Shaping a nanobody against a mimivirus amidotransferase domain

Let us begin with a phenylalanine. It sits in a loop of our target, and both the framework and CDR2 of our starting nanobody gather around it. The target is the glutamine amidotransferase type-2 domain of the probable glutamine--fructose-6-phosphate aminotransferase from Acanthamoeba polyphaga mimivirus. Every structure and every verdict on binding here comes from prediction, and none has been measured.

Here is the target: CGISACLNHTNNSAMTSVVNALTKLQNRGYDSAGICTTSNGKFNFVKSVSDDTNNAIHYIKNNPLANHHCSIAIGHTRWATHGEKTIENAHPHFDASGRFSLIHNGIIENYDQIKSMLVESQNYQFYGQTDTEVAVAYLSYLLSENKTWFDFNESLKGSWAIIALDKFNPEKLYFMRNGSPLIIGFNETNTKAMIVSELSGFDSDISQYCIVGDNDYGYITNN

And here is the starting nanobody: EVQLVESGGGVVQPGGSLRLSCAASGFTISSVAMYWYRQAAGIERELIATINKGGSTEYVDSVKGRFTISRDNSENTMYLQMNSLRAEDTGLYYCARLVYIAGKLGYWGQGTLVTVSS

Predicted complex (target, then binder):
């Protein structure tokens, strides 16, 4: 599975960087892929699954969104080791209010408990079959209850590398890590940032990077 | 029975102001997060603003600084103050309390129409 995200305000090429990173991460053939950006109060996204003819990244690269000018973008690829290879199970996942878009590597081990609480107390309806859809729903629920990202981080069990977009904070690239790899890199002038699951995902102009620590969370922005 | 009723829409010139109301019954409006959505013709309903249970507000960039949510708990009513209106603000405005019921999103009002035109 592969994660890519980019913040680049100076030339609005974030989606290009995300797609290039996902392409570099596809050396083993991926079953599903997705990309997403936010602008004008909307998420613009495309998801794909592989078929007998082409892998999922091929369909992403040929979609007009792959060349969309934007300052912030996220992207994800996965192999289908278990579960259905469907659009509903491809990342990103979105919460019911439409506020968040979230991508994830890892396994959230307490997702069944969280899912049951959301269904029983909030009548939440899930469309996919992934722990990632449960995670984004829970983030949205906690913030609606006047809780924080700290509460979200403290509530999860298992392993994760999480990146999220927030429609209400469209210049912030949120991240959270425990166990699964997540690396943040910057170009020399600090005008471009990328977050990737593997160093090979960085564009060539990324000159410095740091590994996100376990239980670390936060956001990066243009300032 | 949970019910939400929007009002206050109308025709206004660019640069003008409107105040929308969302009257709630069947629950206490301050006990849950509440949402405003808008829908332009031929477009899906878009989330534009929220007020959470603790009273904190968030807005999409296209309305931030121009729109303000408030609540009047004695009237069990949420408001959306809309200033510096633009043509692209034209649409049907809905308030919502999000819970899923029988495969449907939450409780919604009927919507109130805002038209910004000269």

Numbering runs sequentially along each chain, with no antibody scheme, which makes our phenylalanine Phe168. The site also includes target loop residues Ser97 and Arg99, a helix carrying Ser144, and a stretch around Gln122. Each trial makes one or more swaps in the best design so far, which we call the parent sequence.

Trial 1. We start in CDR1 with Ala33Gln + Tyr35Asn. The alanine rests against target Ser144, and the tyrosine against target Ser97. The pair is predicted to diminish binding, so the parent sequence stays. No reliable arrangement of the complex emerges. Glutamine may crowd a tight spot, or the tyrosine ring may be missed, but we cannot separate the two.

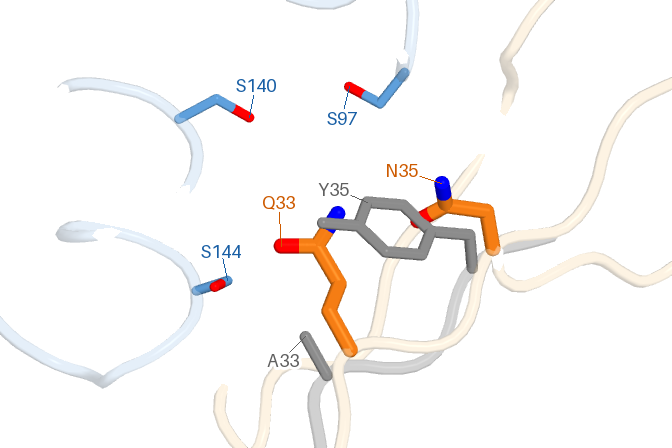
Ala33Gln + Tyr35Asn beside target Ser97, Ser140 and Ser144, with old side chains in gray, new ones in orange and target residues in blue. Only one of the repeated predictions is pictured each time, with dashes for its possible hydrogen bonds; a bond that most other predictions lack is treated as absent in the text.

Trial 2. Now take Tyr100Gln in CDR3. This tyrosine lies against target Ala96 and Tyr124, and shares a backbone-to-backbone hydrogen bond with Gln122. Predicted binding is about unchanged, and we keep the tyrosine. Glutamine only grazes target Gln122 and Asn123, which suggests that the tyrosine's contacts contribute little in this version of the loop.

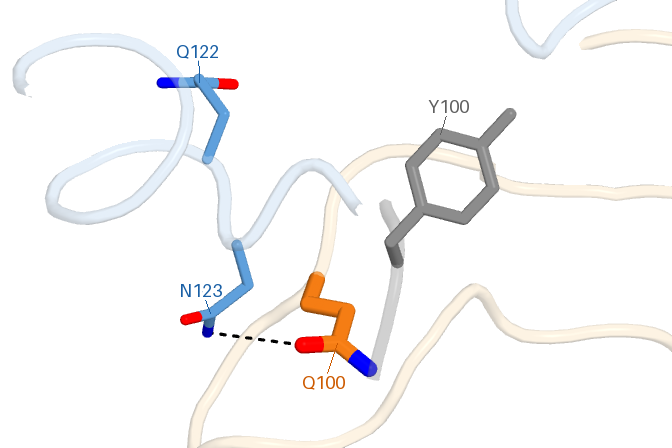
Tyr100Gln near target Gln122 and Asn123, with the old binder laid over the new pose.

Trial 3. Glu58Ile + Leu98Tyr alters a CDR2 glutamate that leans on target Phe168 and a CDR3 leucine that meets target Ser97. Together these swaps are predicted to diminish binding, and neither is kept. The nanobody can no longer be placed with confidence. Lost charge at 58 and added bulk at 98 are both possible causes.

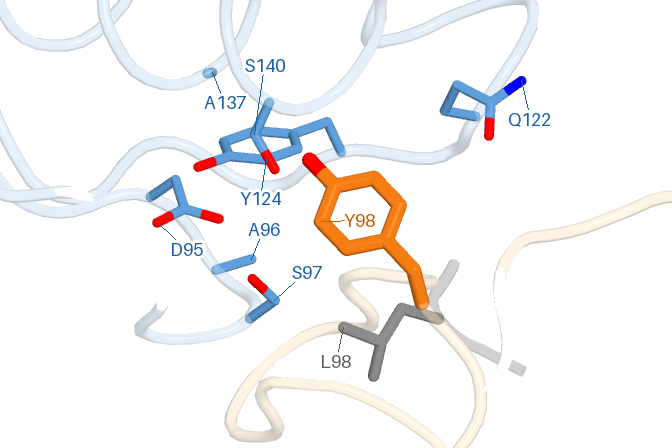
Leu98Tyr among target residues including Ala96, Ser97, Gln122 and Tyr124.

Trial 4. With Val99Trp we change a CDR3 valine that only brushes target Gln122. The swap is predicted to boost binding, and it enters the parent sequence. Tryptophan nestles against target Gln122, Tyr124, Ser140, Tyr141 and Ser144, and hydrogen-bonds to Ser144. Next door, binder Tyr100 gains a hydrogen bond from its backbone to Gln122 while leaving Ala96 and Tyr124. The likely reason for the boost is that the broad indole fills a space valine cannot span, offering a flat face to the tyrosines and an NH group to the serine.

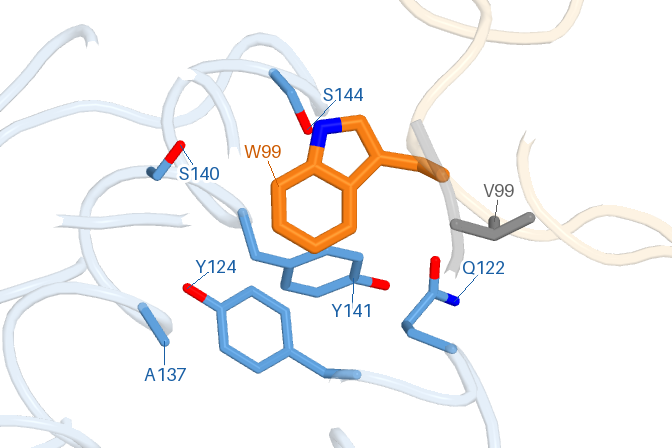
Val99Trp with target Gln122, Tyr124, Ala137, Ser140, Tyr141 and Ser144.

Trial 5. Asn52Gln lengthens a CDR2 side chain by one carbon. The asparagine sits against target Ser144 and Asn146, hydrogen-bonding to Asn146 and to the backbone of Leu143. The prediction is diminished binding, so asparagine stays. Glutamine makes only glancing contact with these residues and target Arg99, and the hydrogen bonds are gone. Such bonds depend on distance and angle, so the same amide on a longer stalk probably overshoots its partners.

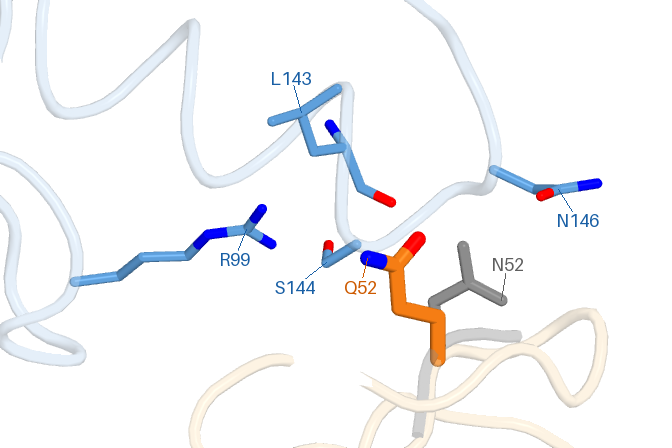
Asn52Gln beside target Arg99, Leu143, Ser144 and Asn146.

Trial 6. Back in CDR3, Tyr100Leu replaces a residue that now holds target Gln122 through its backbone alone. This is predicted to diminish binding, and we set it aside. Leucine finds no lasting contact, and binder Trp99 loses its packing against target Ser144. Perhaps, with tryptophan in place, position 100 matters for how it lets the loop seat its neighbor.

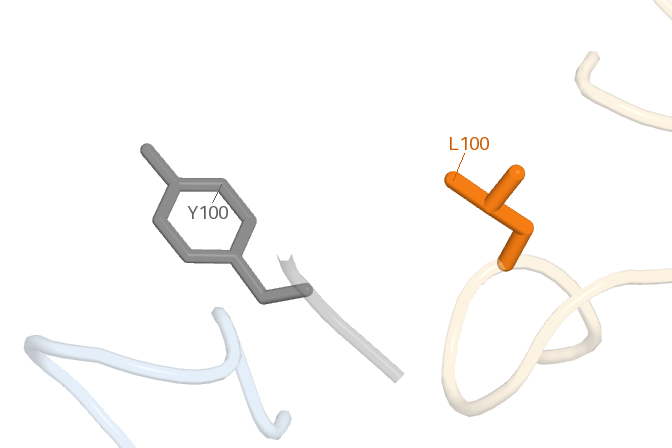
Tyr100Leu, with the old binder laid over the new pose and no target residue near enough to draw.

Trial 7. Ile101Gly removes a CDR3 side chain that has no consistent contact with the target. Here the prediction is a boost in binding, and Gly101 joins Trp99 in the parent sequence. The glycine merely skims target Gln122 and Asn123, so contacts do not explain the gain. One possibility is that glycine permits a backbone turn that branched isoleucine resists.

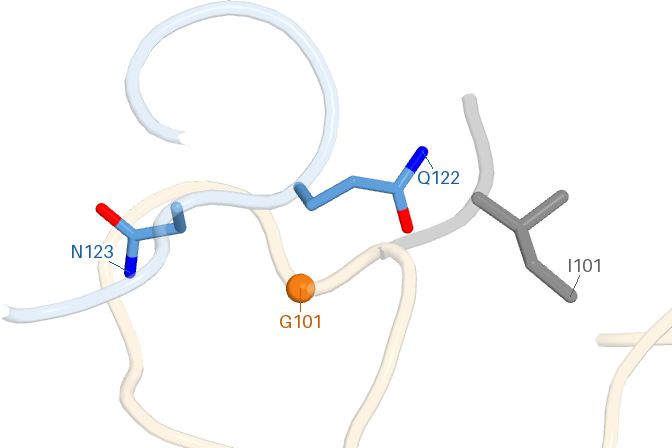
Ile101Gly near target Gln122 and Asn123, with the old binder superimposed on the new pose.

Trial 8. Lys104Arg keeps the positive charge on a CDR3 residue that lightly touches target Asn123. It is predicted to diminish binding, and lysine remains. Arginine makes a similarly faint contact with target Ala96 instead, a difference too thin to explain the result.

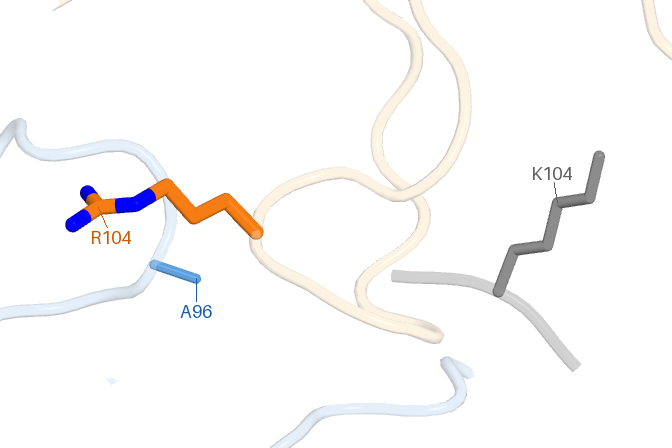
Lys104Arg near target Ala96, with the old binder laid over the new pose.

Trial 9. Consider Thr50Asp + Gly101Tyr. The CDR2 threonine rests on target Phe168, while the CDR3 glycine skims target Gln122 and Asn123. This combination is predicted to diminish binding sharply, and the parent sequence stands. There is no trustworthy pose to inspect. A charge beside the phenylalanine or a bulky ring in the loop could be responsible, and this trial alone cannot say which.

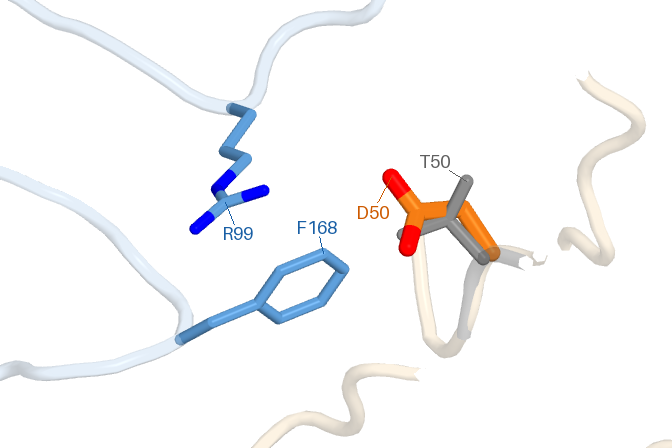
Thr50Asp with target Arg99 and Phe168.

Trial 10. Trp99Leu + Lys104Arg makes both its swaps in CDR3. The tryptophan spans from target Gln122 and Tyr124 to the Ser144 helix, and the lysine just reaches target Asn123. Predicted binding is greatly diminished, so we carry neither forward. Leucine retains only Gln122, while arginine hydrogen-bonds to target Tyr127. The lost tryptophan contacts look like the main cost, though the arginine was also unfavorable alone.

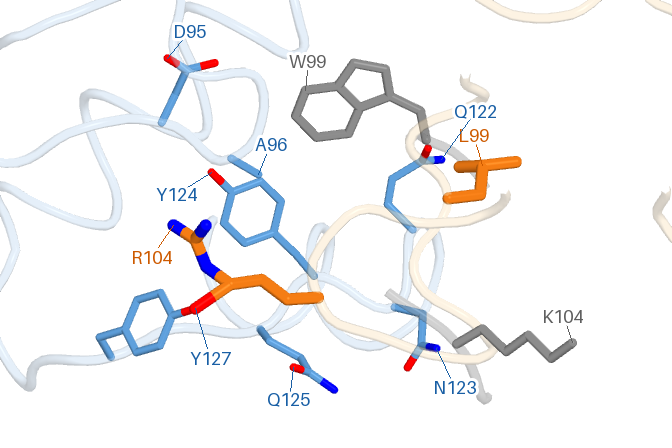
Trp99Leu + Lys104Arg among target residues including Gln122, Asn123, Tyr124 and Tyr127.

Trial 11. Now we see Trp99Leu by itself, replacing the indole that lies against target Tyr124 and Tyr141 and bonds to Ser144. It is predicted to diminish binding severely, and tryptophan stays. Leucine hardly reaches target Gln122, and although binder Tyr100 regains target Ala96, that does not compensate. Being hydrophobic is apparently not enough here, since leucine, like valine, lacks the indole's reach and its hydrogen-bond donor.

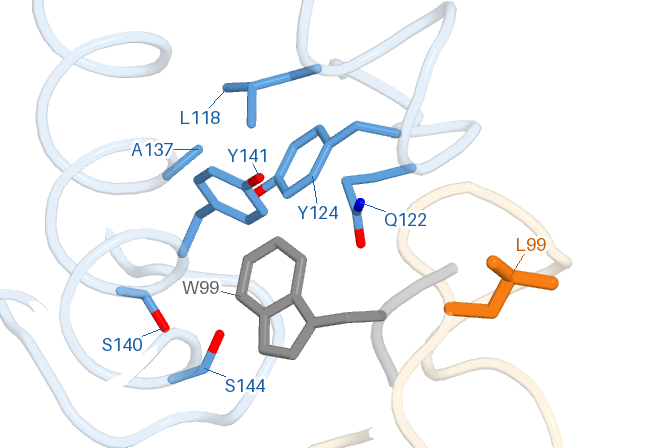
Trp99Leu among target residues including Gln122, Tyr124, Tyr141 and Ser144.

Trial 12. Thr50Asp also appears alone, changing the threonine that rests on target Phe168. Predicted binding holds roughly level, and the swap is not adopted. Aspartate keeps the Phe168 contact and adds a salt bridge to target Arg99, whose benefit may be offset by the cost of stripping water from a carboxylate. Looking back, the large loss in trial 9 probably came from Gly101Tyr, alone or in combination.

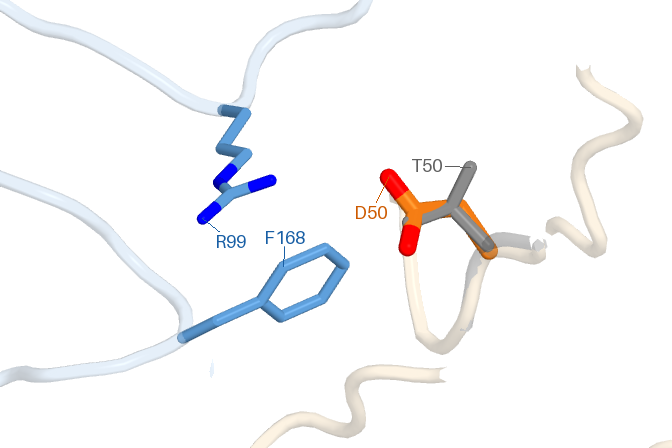
Thr50Asp beside target Arg99 and Phe168.

Trial 13. Glu58Asp + Tyr100Gly shortens the CDR2 acid lying against target Phe168 and removes the ring from the CDR3 residue whose backbone bonds to target Gln122. The pair is predicted to boost binding, and both swaps enter the parent sequence. Asp58 still meets Phe168 and now lies against target Arg99, forming a salt bridge. Gly100 preserves the backbone bond, while binder Glu46 loses its salt bridge to target Lys42. The shorter acid may suit the arginine, and glycine may relax the loop, but neither can take the credit alone.

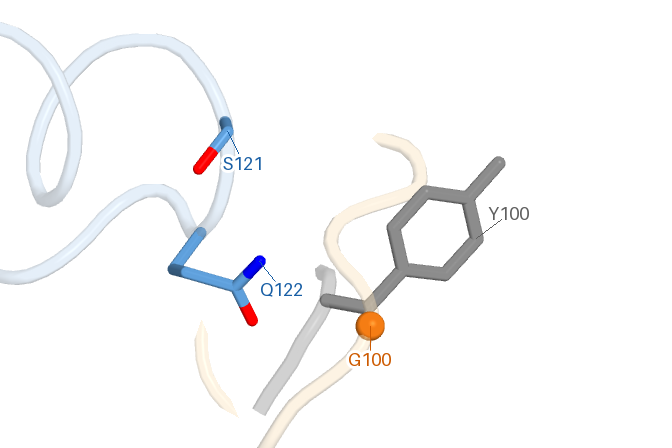
Tyr100Gly beside target Ser121 and Gln122.

Trial 14. We meet Trp99Leu again, now with two glycines following it in the loop. The tryptophan still contacts target Gln122, Tyr124, Ser140, Tyr141 and Ser144. The swap is predicted to diminish binding steeply, and it is dropped. Leucine only grazes target Gln122, Asn123 and Tyr124, and binder Gly100 loses its backbone bond. Binder Leu105 picks up target Gln125, and binder Asp61 escapes the like charge of target Glu171, yet neither change seems to make up for the missing indole.

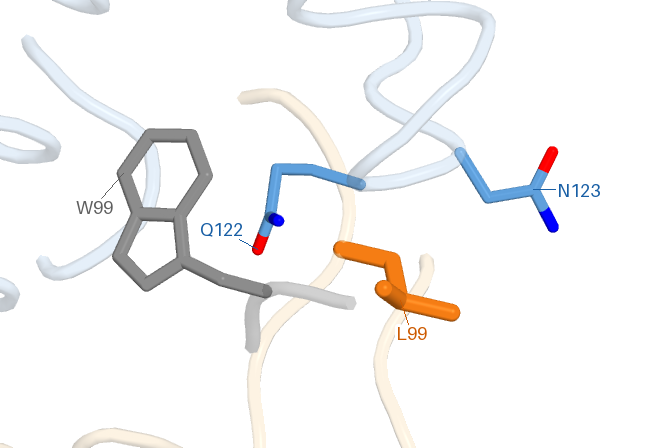
Trp99Leu near target Gln122 and Asn123, with the old binder superimposed on the new pose.

Trial 15. Tyr59Leu + Lys104Ile works at the margins, where the CDR2 tyrosine brushes target Phe168 and the CDR3 lysine brushes target Asn123. Binding is predicted to stay much the same, so the parent sequence is retained. Leu59 remains marginal, Ile104 settles against target Gln125 and Tyr127, and binder Asp58 loses its packing on target Arg99. The gains and losses may simply cancel.

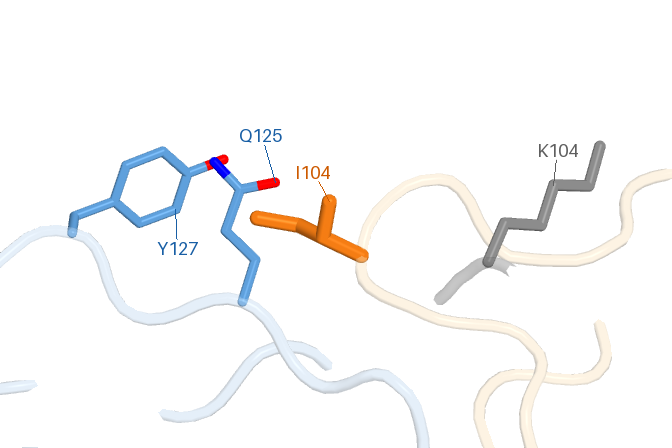
Lys104Ile near target Gln125 and Tyr127, with the old binder laid over the new pose.

Trial 16. Asn52Met puts a nonpolar chain in place of the CDR2 amide that bonds to target Asn146 and the Leu143 backbone. Diminished binding is the prediction, and we keep asparagine. Methionine only skims target Arg99, Leu143 and Ser144, and binder Asp58 again loses its packing on Arg99. Taken with the glutamine result, this suggests that the position needs a side chain both short and polar.

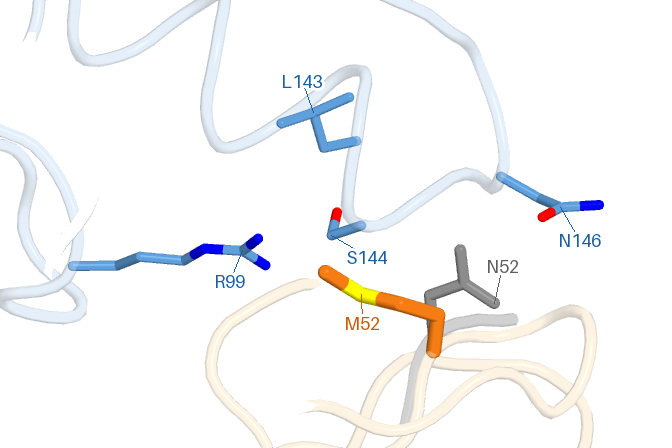
Asn52Met beside target Arg99, Leu143, Ser144 and Asn146.

Our best design, then, comes from trial 13 and carries Glu58Asp + Val99Trp + Tyr100Gly + Ile101Gly. Together these swaps are predicted to boost binding greatly over the start, and the interface is modelled with confidence.

Here is its sequence: EVQLVESGGGVVQPGGSLRLSCAASGFTISSVAMYWYRQAAGIERELIATINKGGSTDYVDSVKGRFTISRDNSENTMYLQMNSLRAEDTGLYYCARLWGGAGKLGYWGQGTLVTVSS

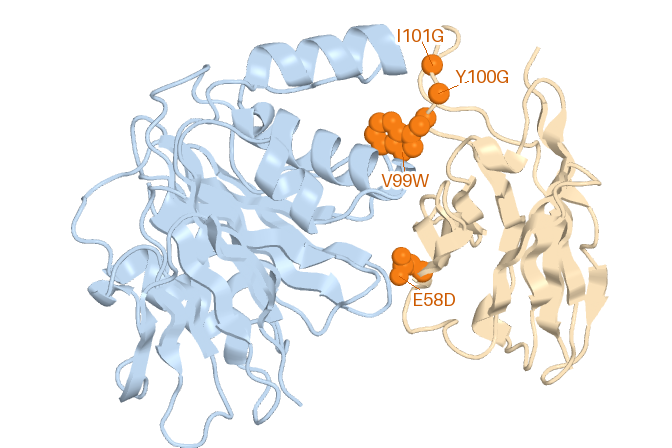
The whole final complex, with the target in pale blue, the binder in pale orange and the side chains that differ from the start as orange spheres.

So what does this target want? Most clearly, the predictions favor tryptophan at binder position 99, a large aromatic that reaches target Tyr124 and Tyr141 and hydrogen-bonds to Ser144. They favor glycine at 101 and a backbone at 100 that can bond to target Gln122. In CDR2 they favor the short amide of Asn52, facing target Leu143 and Asn146. They also favor a short acid at 58, beside target Arg99 and Phe168, though Asp58 and Gly100 are supported only as a pair.

Around that core, the modelled interface keeps binder Leu47, Thr50 and Val60 against Phe168, binder Tyr35, Tyr37 and Leu98 at target Ser97, binder Ala33 against target Ser144, and binder Lys53 paired with target Glu145. Most of these were never varied alone.

The predictions argue against a smaller aliphatic residue at 99, longer side chains at 52, leucine at 100, arginine at 104 and probably bulk at 101, as well as the pairs Ala33Gln + Tyr35Asn and Glu58Ile + Leu98Tyr. They also caution us that a new contact need not be a gain, since neither the salt bridge at 50 nor the extra packing at 104 comes with a boost in predicted binding.